A nanobody against an Acidobacteriota aspartyl protease

An isoleucine on one loop of this Acidobacteriota bacterium aspartyl protease was the most distinctive residue of the site, with side chains from all three CDRs and the framework of the starting nanobody gathered around it. All structures and effects here came from a prediction model rather than from measurement, and real binding may differ.

The target sequence was: MGLFKSKLAVWNPASPARVEELELLVDTGASYSWFLRQRIEALGIRPTGRMQFRTIDGRVLEREVAPVFVRSDGHVGGDTIVVAESGDAEVLGAHTVESLGLAADPVQKKLIPTVGMALTGMIKD

The starting nanobody was: QVQLVESGGGLVQAGGSLKVSCAASGRTVSDLVTAWFRQAPGKEREFVSGIYRVGVTHYADSVKGRFTISRDNTKNTVSLQMDSLKPEDTAVYYCAAVRSSYDGYQVYNDFDYWGQGTQVTVSS

The predicted pose of the binder on its target:
């Protein structure tokens, strides 16, 4: 049902020559993408902040966040992602998918381009 | 308009095993964040176990290593296998669900859908 993996190229904005290829579960019910710390460290990306999350057991956990650039099927985007620790899932979340100009298509099980709507451009048509 | 119906509760001796199941309708279980809670007489309802849409599981410390949560998309159910049961596990077990995991603070306080519960009794 609904869940699928998608390939994603990821790199450090400050050091773009090294690109890592990832395959992540797409879950646009999650706002943020979660990438394991070892991947973030391998790319030389430094965390830039922290966020708090409440898990379904009611506990609060804190995670670092980091900037990444991403590419999928020729679409390029950028996002702040959550640095996942051991035991966390890696997921491609809604913010990152939107940054690529894409949407999840659960029927085709892939990311597909979206059409944006300009607030001022529709009258010219 | 998700409906949740628990089943599988009963009486079991300490050290025994029992499986409770939660049948969902109105939505596929893999689109839901689902959890089991329990409430013993005179106590507050407490989290037991949960499973996110992507399959990550969580367990309360008191049940970790003894209980296993799982989903069956074919039957549209979420189940809790309870092994090495103790009298302290005696409670009404409730299935709960929420459609999305927008952020963590809504999940634990704002499960949208609840079942009516199933009684589990563990005798000495």
């Amino acid at each position: 049902m609904g869940l699928f993996k998608s390939k994603l190229a990821v790199w450090n904005p400050a050091s773009p020559a090294r690109v890592e290829e990832l395959e992540l579960l797409v879950d646009t019910g999650a706002s943020y993408s979660w990438f394991l710390r070892q991947r973030i460290e391998a790319l030389g990306i430094r965390p830039t902040g922290r966020m708090q999350f409440r898990t379904i057991d009611g506990r609060v956990l804190e995670r670092e966040v980091a900037p990444v650039f991403v590419r999928s099927d020729g679409h390029v985007g950028g996002d702040t992602i959550v640095v996942a620790e051991s035991g966390d899932a890696e997921v491609l979340g809604a913010h990152t998918v939107e940054s690529l100009g894409l949407a999840a298509d659960p029927v085709q099980k892939k990311l597909i381009p979206t059409v944006g709507m300009a607030l001022t451009g529709m009258i010219k048509d | 308009q998700v409906q949740l119906v628990e089943s599988g509760g009963g009486l079991v001796q300490a050290g025994g095993s029992l499986k409770v199941s939660c049948a969902a309708s109105g939505r596929t279980v893999s689109d839901l964040v689902t959890a089991w809670f329990r409430q013993a007489p005179g106590k507050e309802r407490e989290f037991v176990s949960g499973i996110y849409r992507v399959g990550v599981t969580h367990y309360a410390d008191s049940v970790k290593g003894r209980f296993t949560i799982s989903r069956d998309n074919t039957k549209n159910t979420v189940s809790l296998q309870m092994d090495s049961l103790k009298p302290e596990d005696t409670a009404v077990y409730y299935c709960a669900a929420v459609r999305s995991s927008y952020d963590g603070y809504q999940v634990y306080n704002d499960f949208d859908y609840w079942g009516q519960g199933t009684q589990v009794t563990v005798s000495s």

Numbering runs sequentially along each chain, without an antibody scheme. The isoleucine, target I56, lay against binder V33, F47, Y52, H58 and V107. Elsewhere, binder R53 formed a salt bridge with target D27, and binder V54 rested against target D27 and V91. Every mutation was made in the binder, and each variant was compared with the incumbent, the best design up to then.

At first pass, Y59H in CDR2 seemed neutral for predicted binding. The tyrosine had made no consistent contact, so there was little to lose. The variant could not be placed reliably, however, and the starting design stayed.

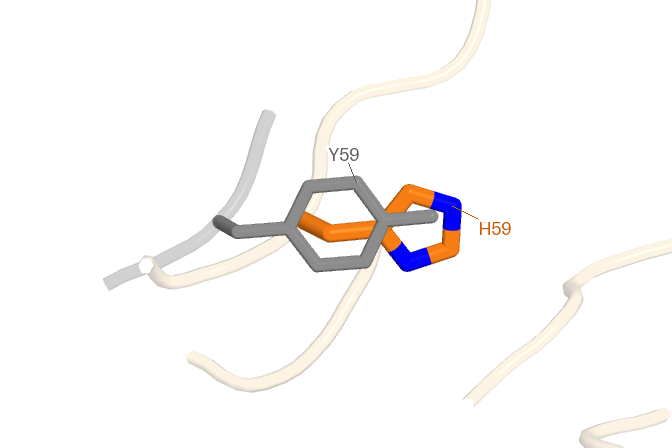
Y59H, with the old side chain gray and the new one orange; target residues, blue in these close-ups, are too distant to appear. Here and below, any dashes link polar atoms that lie close in one sampled model; a bond that most other predictions lack is treated as absent in the text.

On this prediction, R53Y in CDR2 would weaken binding. Tyrosine could not reproduce the arginine's charge pairing with target D27, a likely reason for the loss, although the variant's pose was too uncertain to confirm it.

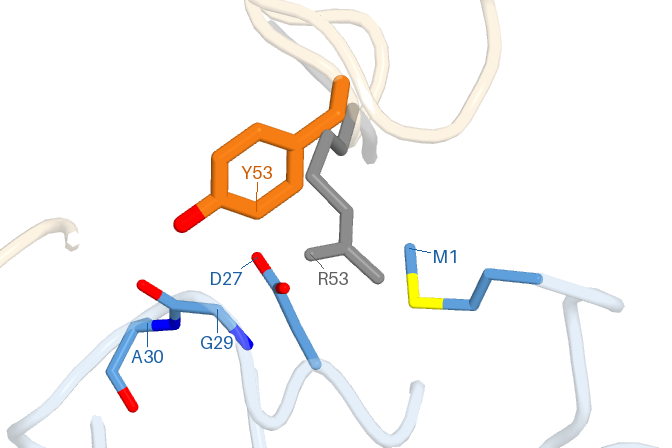
R53Y beside target M1, D27, G29 and A30.

Variant Y59P came out as preserving predicted affinity and was not kept. Even proline, which constrains the backbone, made little difference at this noncontacting CDR2 position, though the pose was again unreliable.

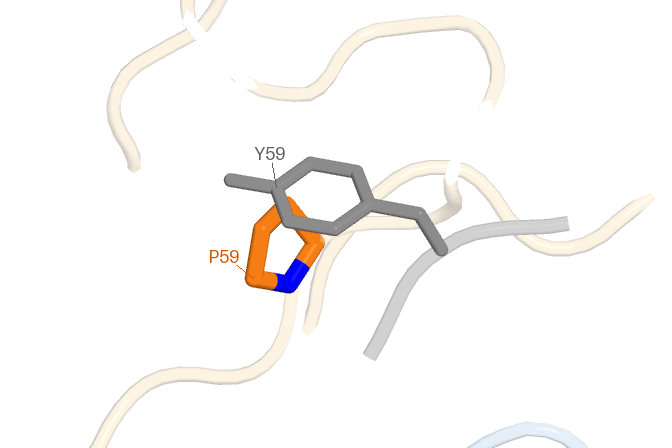
Y59P, with no target residue near enough to draw.

The V33I/V54D/Y108V change, spanning all three CDRs, hurt modelled binding. Binder V33 had leaned on target I56, while Y108 had only grazed target R54, T55 and I56. An aspartate at binder 54 might have been repelled by target D27, but with simultaneous mutations and no dependable pose, the cause remained open.

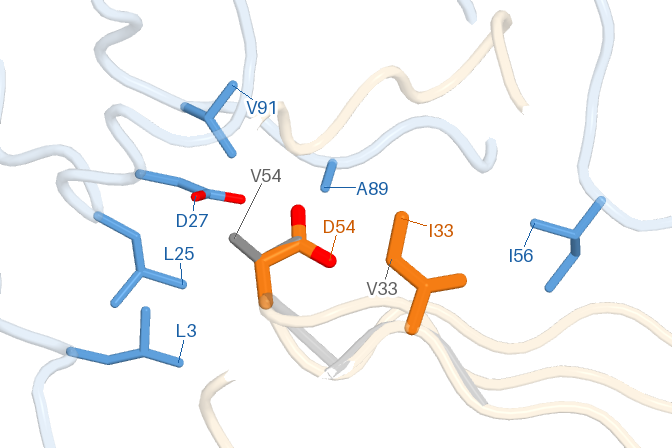
V54D and V33I overlaid on the earlier design's pose, near target D27, I56 and V91.

A first look at G50L in CDR2 suggested weaker predicted binding. The glycine had just brushed target I56, in a pocket already lined by other side chains. Leucine may have crowded it, though no trustworthy pose emerged.

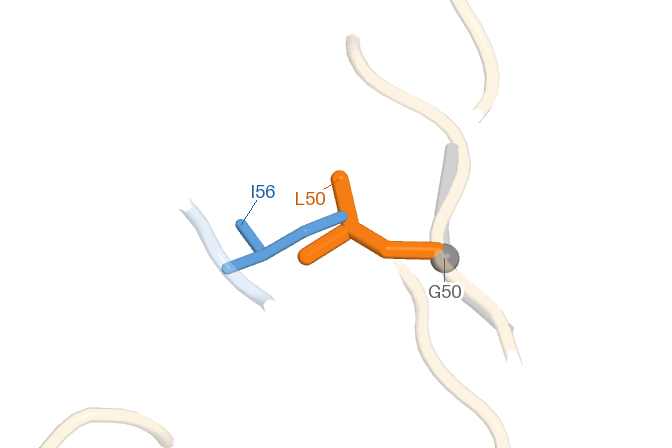
G50L overlaid on the earlier design's pose, beside target I56.

By the model's account, S101Y in CDR3 would leave binding about the same. The serine had skimmed target G29 and A30. The tyrosine's position was unresolved, and the starting design remained the incumbent.

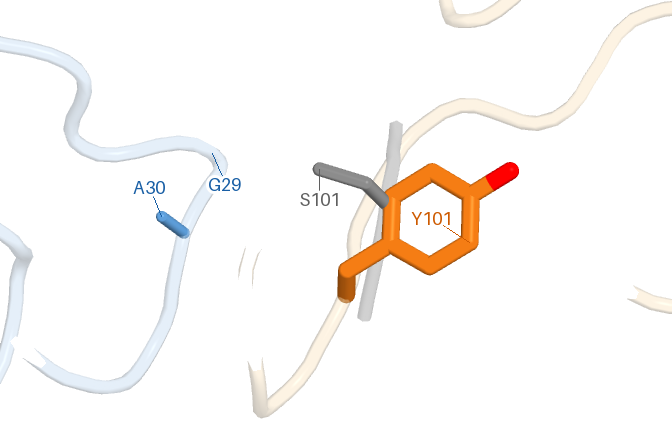
S101Y near target G29 and A30.

Variant T28N/V54L/G104N, with a mutation in each CDR, was predicted to lower affinity. Binder T28 had grazed target M1 and G104 had lacked a stable partner, so V54, against target D27 and V91, had the most to lose. That made V54L a suspect, but it was not isolated and the pose was uncertain.

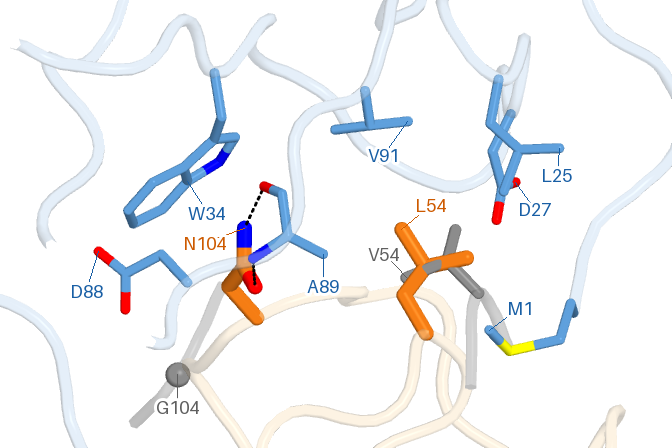
V54L and G104N near target L25, D27, W34 and V91.

The H58V change in CDR2 helped modelled binding and became the incumbent. Histidine had lain against target T55 and I56, whereas valine met I56 and D57. A compact, nonpolar side chain plausibly fitted better beside the isoleucine. In CDR3, binder D103 also gained contact with target F53.

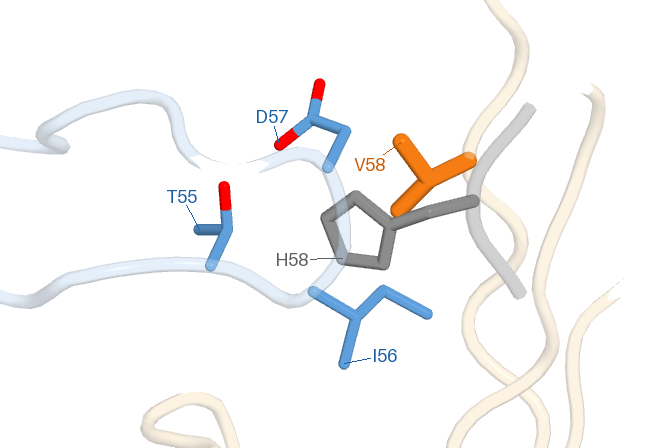
H58V with target T55, I56 and D57.

On first inspection, G104W in CDR3 improved predicted binding, and it was carried forward with H58V. The glycine had barely reached target A30, but the indole spread across target W34, D88, A89 and V91. Covering this largely nonpolar patch was the likely source of the gain. Binder Y105 also picked up target T55.

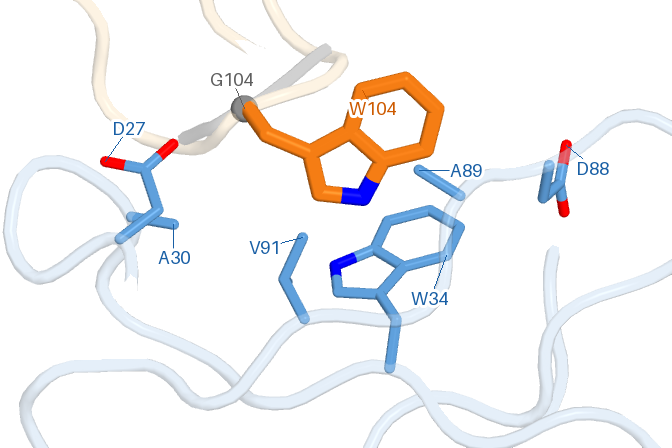
G104W among target W34, D88, A89 and V91.

According to the prediction, V33K/S101D/Y102D would make binding weaker. In CDR1, lysine kept only a glancing contact with target I56, where valine had fitted closely. In CDR3, binder 101 still skimmed target G29, while binder 102 kept its backbone pairing with target S31 but lost another hydrogen bond to that residue. Binder V107 gained target T55, without rescuing the variant. A charge beside the isoleucine looked unfavorable, but could not be blamed alone.

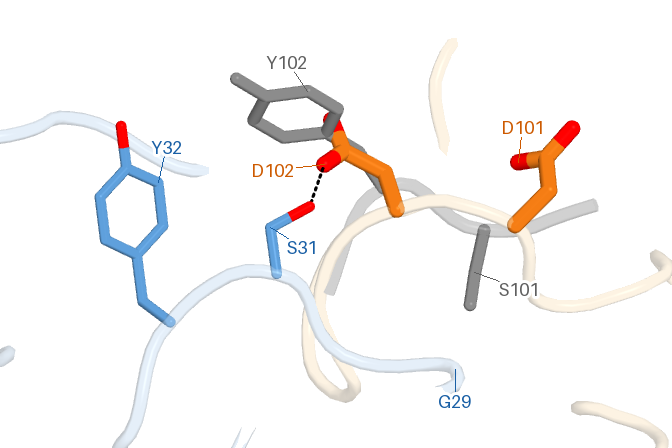
Y102D and S101D near target G29, S31 and Y32.

Variant D103N in CDR3 registered as lowering predicted affinity. The aspartate had rested on target A30, while the asparagine only brushed target G29, A30, S31 and F53. Binder V107 also lost its backbone hydrogen bond with target R54, suggesting that the loop sat less well with these neighbors.

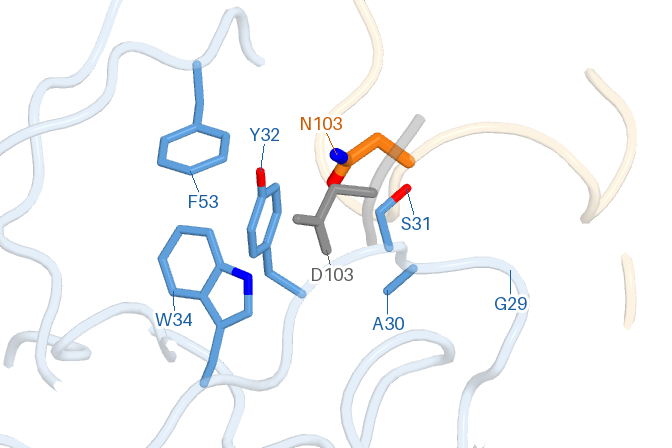
D103N near target G29, A30, S31 and F53.

The V58W change in CDR2 hurt computed binding. Tryptophan kept the valine's contacts with target I56 and D57, reached T55 and added a hydrogen bond to D57, so the contacts did not explain the loss. Since valine had also beaten histidine, the position may simply have preferred a small side chain to a ring.

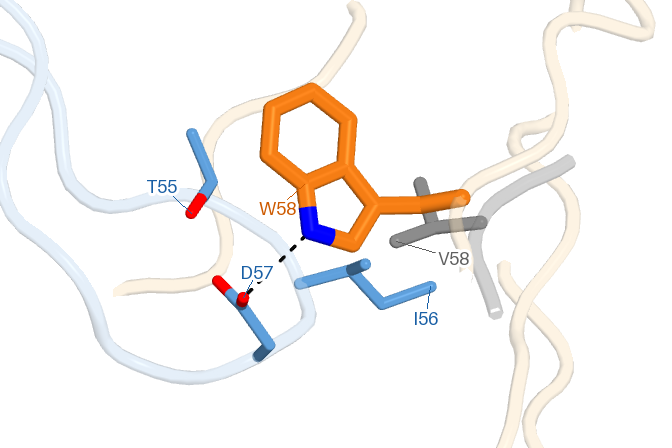
V58W against target T55, I56 and D57.

At first pass, V98T in CDR3 seemed to weaken predicted binding. Neither residue touched the target consistently, yet binder R53 lost its close fit against target G29, and binder W104 lost target D88 and A89. The valine may have supported the binding loops in a way that the more polar threonine could not.

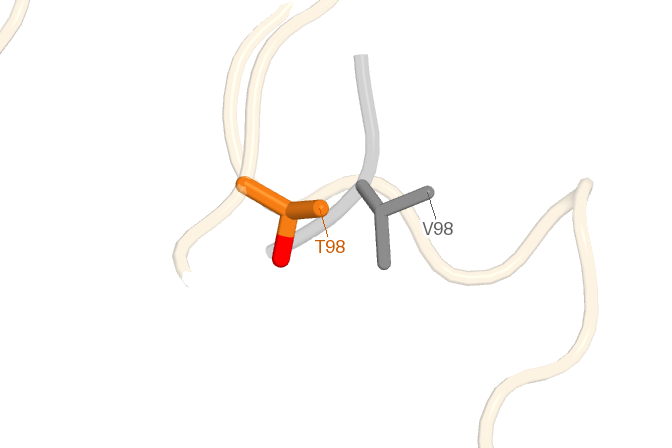
V98T, with no target residue close enough to show.

On this prediction, S30D in CDR1 would reduce binding. Serine had grazed target M1, and aspartate grazed M1 and G2, so it gained no firm partner for its charge. Binder R53 again slipped from target G29, perhaps an indirect effect on the neighboring loop.

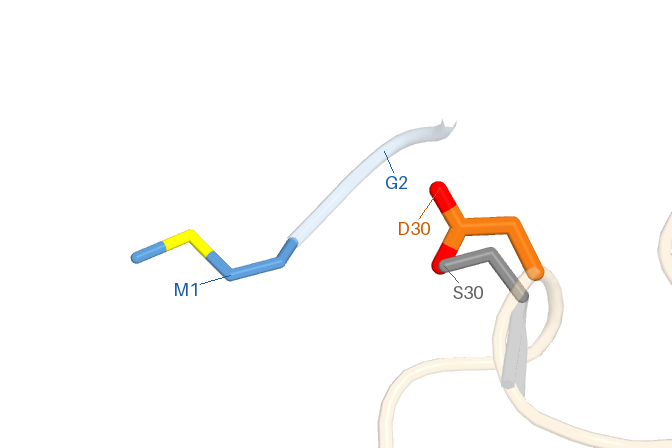
S30D beside target M1 and G2.

Variant D31S/R53Y/Y108L was scored by the model as affinity-lowering. Binder 31 in CDR1 lost its faint contact with target M1, and binder 108 in CDR3 still only brushed target R54. In CDR2, tyrosine lay against target D27 and hydrogen-bonded to it, but gave up the arginine's salt bridge and its hold on target G29, including a hydrogen bond to the backbone. With R53Y already unfavorable alone, it was the likeliest cause.

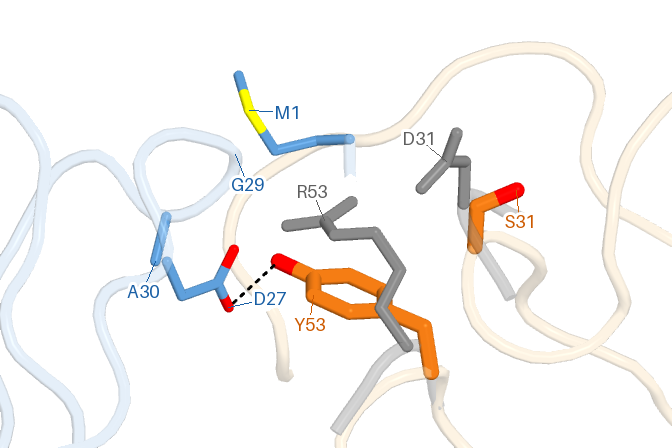
R53Y and D31S near target M1, D27, G29 and A30.

The R99E/D103N/Y105K change in CDR3 helped predicted binding by a large margin and became the incumbent. Binder 99 made no consistent contact before or after. Binder 103 moved from target A30 to lie against W34 and hydrogen-bond to it. Lysine at binder 105 kept the tyrosine's contacts with target W34 and L61, gave up T55 and formed a salt bridge with D88, despite the like charge of nearby target R63. Binder Y102 added backbone pairing with target Y32, W104 a hydrogen bond to the backbone of target A89, and V107 a contact with target T55. The loop appeared to have settled as a whole, and no single mutation could take the credit. D103N had been unfavorable alone, so its effect probably depended on its neighbors.

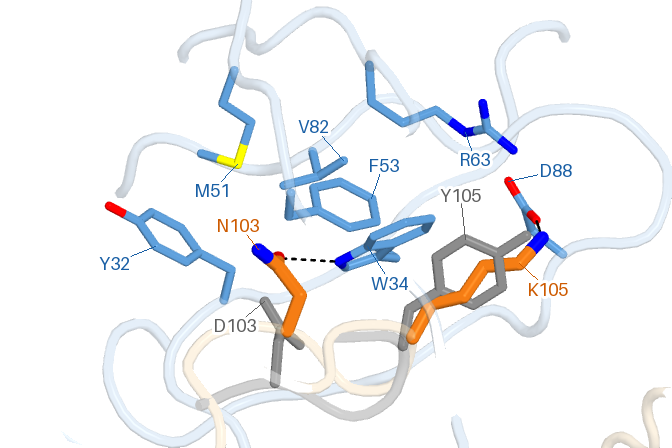
Y105K and D103N among target Y32, W34, R63 and D88.

The best design overall therefore carried H58V/R99E/D103N/G104W/Y105K. It had a confidently modelled interface and was predicted to bind far better than the start.

Its sequence was: QVQLVESGGGLVQAGGSLKVSCAASGRTVSDLVTAWFRQAPGKEREFVSGIYRVGVTVYADSVKGRFTISRDNTKNTVSLQMDSLKPEDTAVYYCAAVESSYNWKQVYNDFDYWGQGTQVTVSS

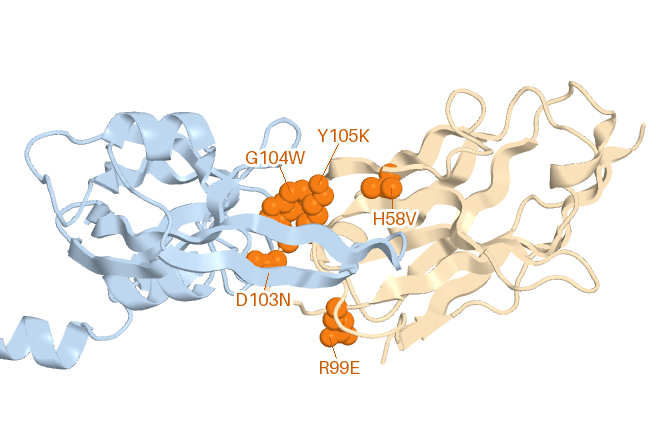
The whole final complex, with the target pale blue, the binder pale orange and side chains that differ from the start as orange spheres.

Taken together, the predictions favored a snug, mostly nonpolar pocket around target I56, built from binder V33, A35, F47, Y52, V58 and V107, with Y52 also bonding to the isoleucine's backbone. They favored arginine at binder 53 for target D27 and G29, with valine retained beside it at 54. In CDR3 they favored a large aromatic at 104 over target W34, A89 and V91, and backbone pairing from binder 102 to target S31 and Y32 and from binder 107 to target R54. Asparagine at 103 for target W34 and lysine at 105 for target D88 were supported only as a set with E99.

The predictions argued against bulk at binder 50 or 58, tyrosine at 53, aspartate at 30 and threonine at 98, even though that last position made no steady contact itself. Charge at 33 and replacements at 54 also looked risky, but were tested only in combination.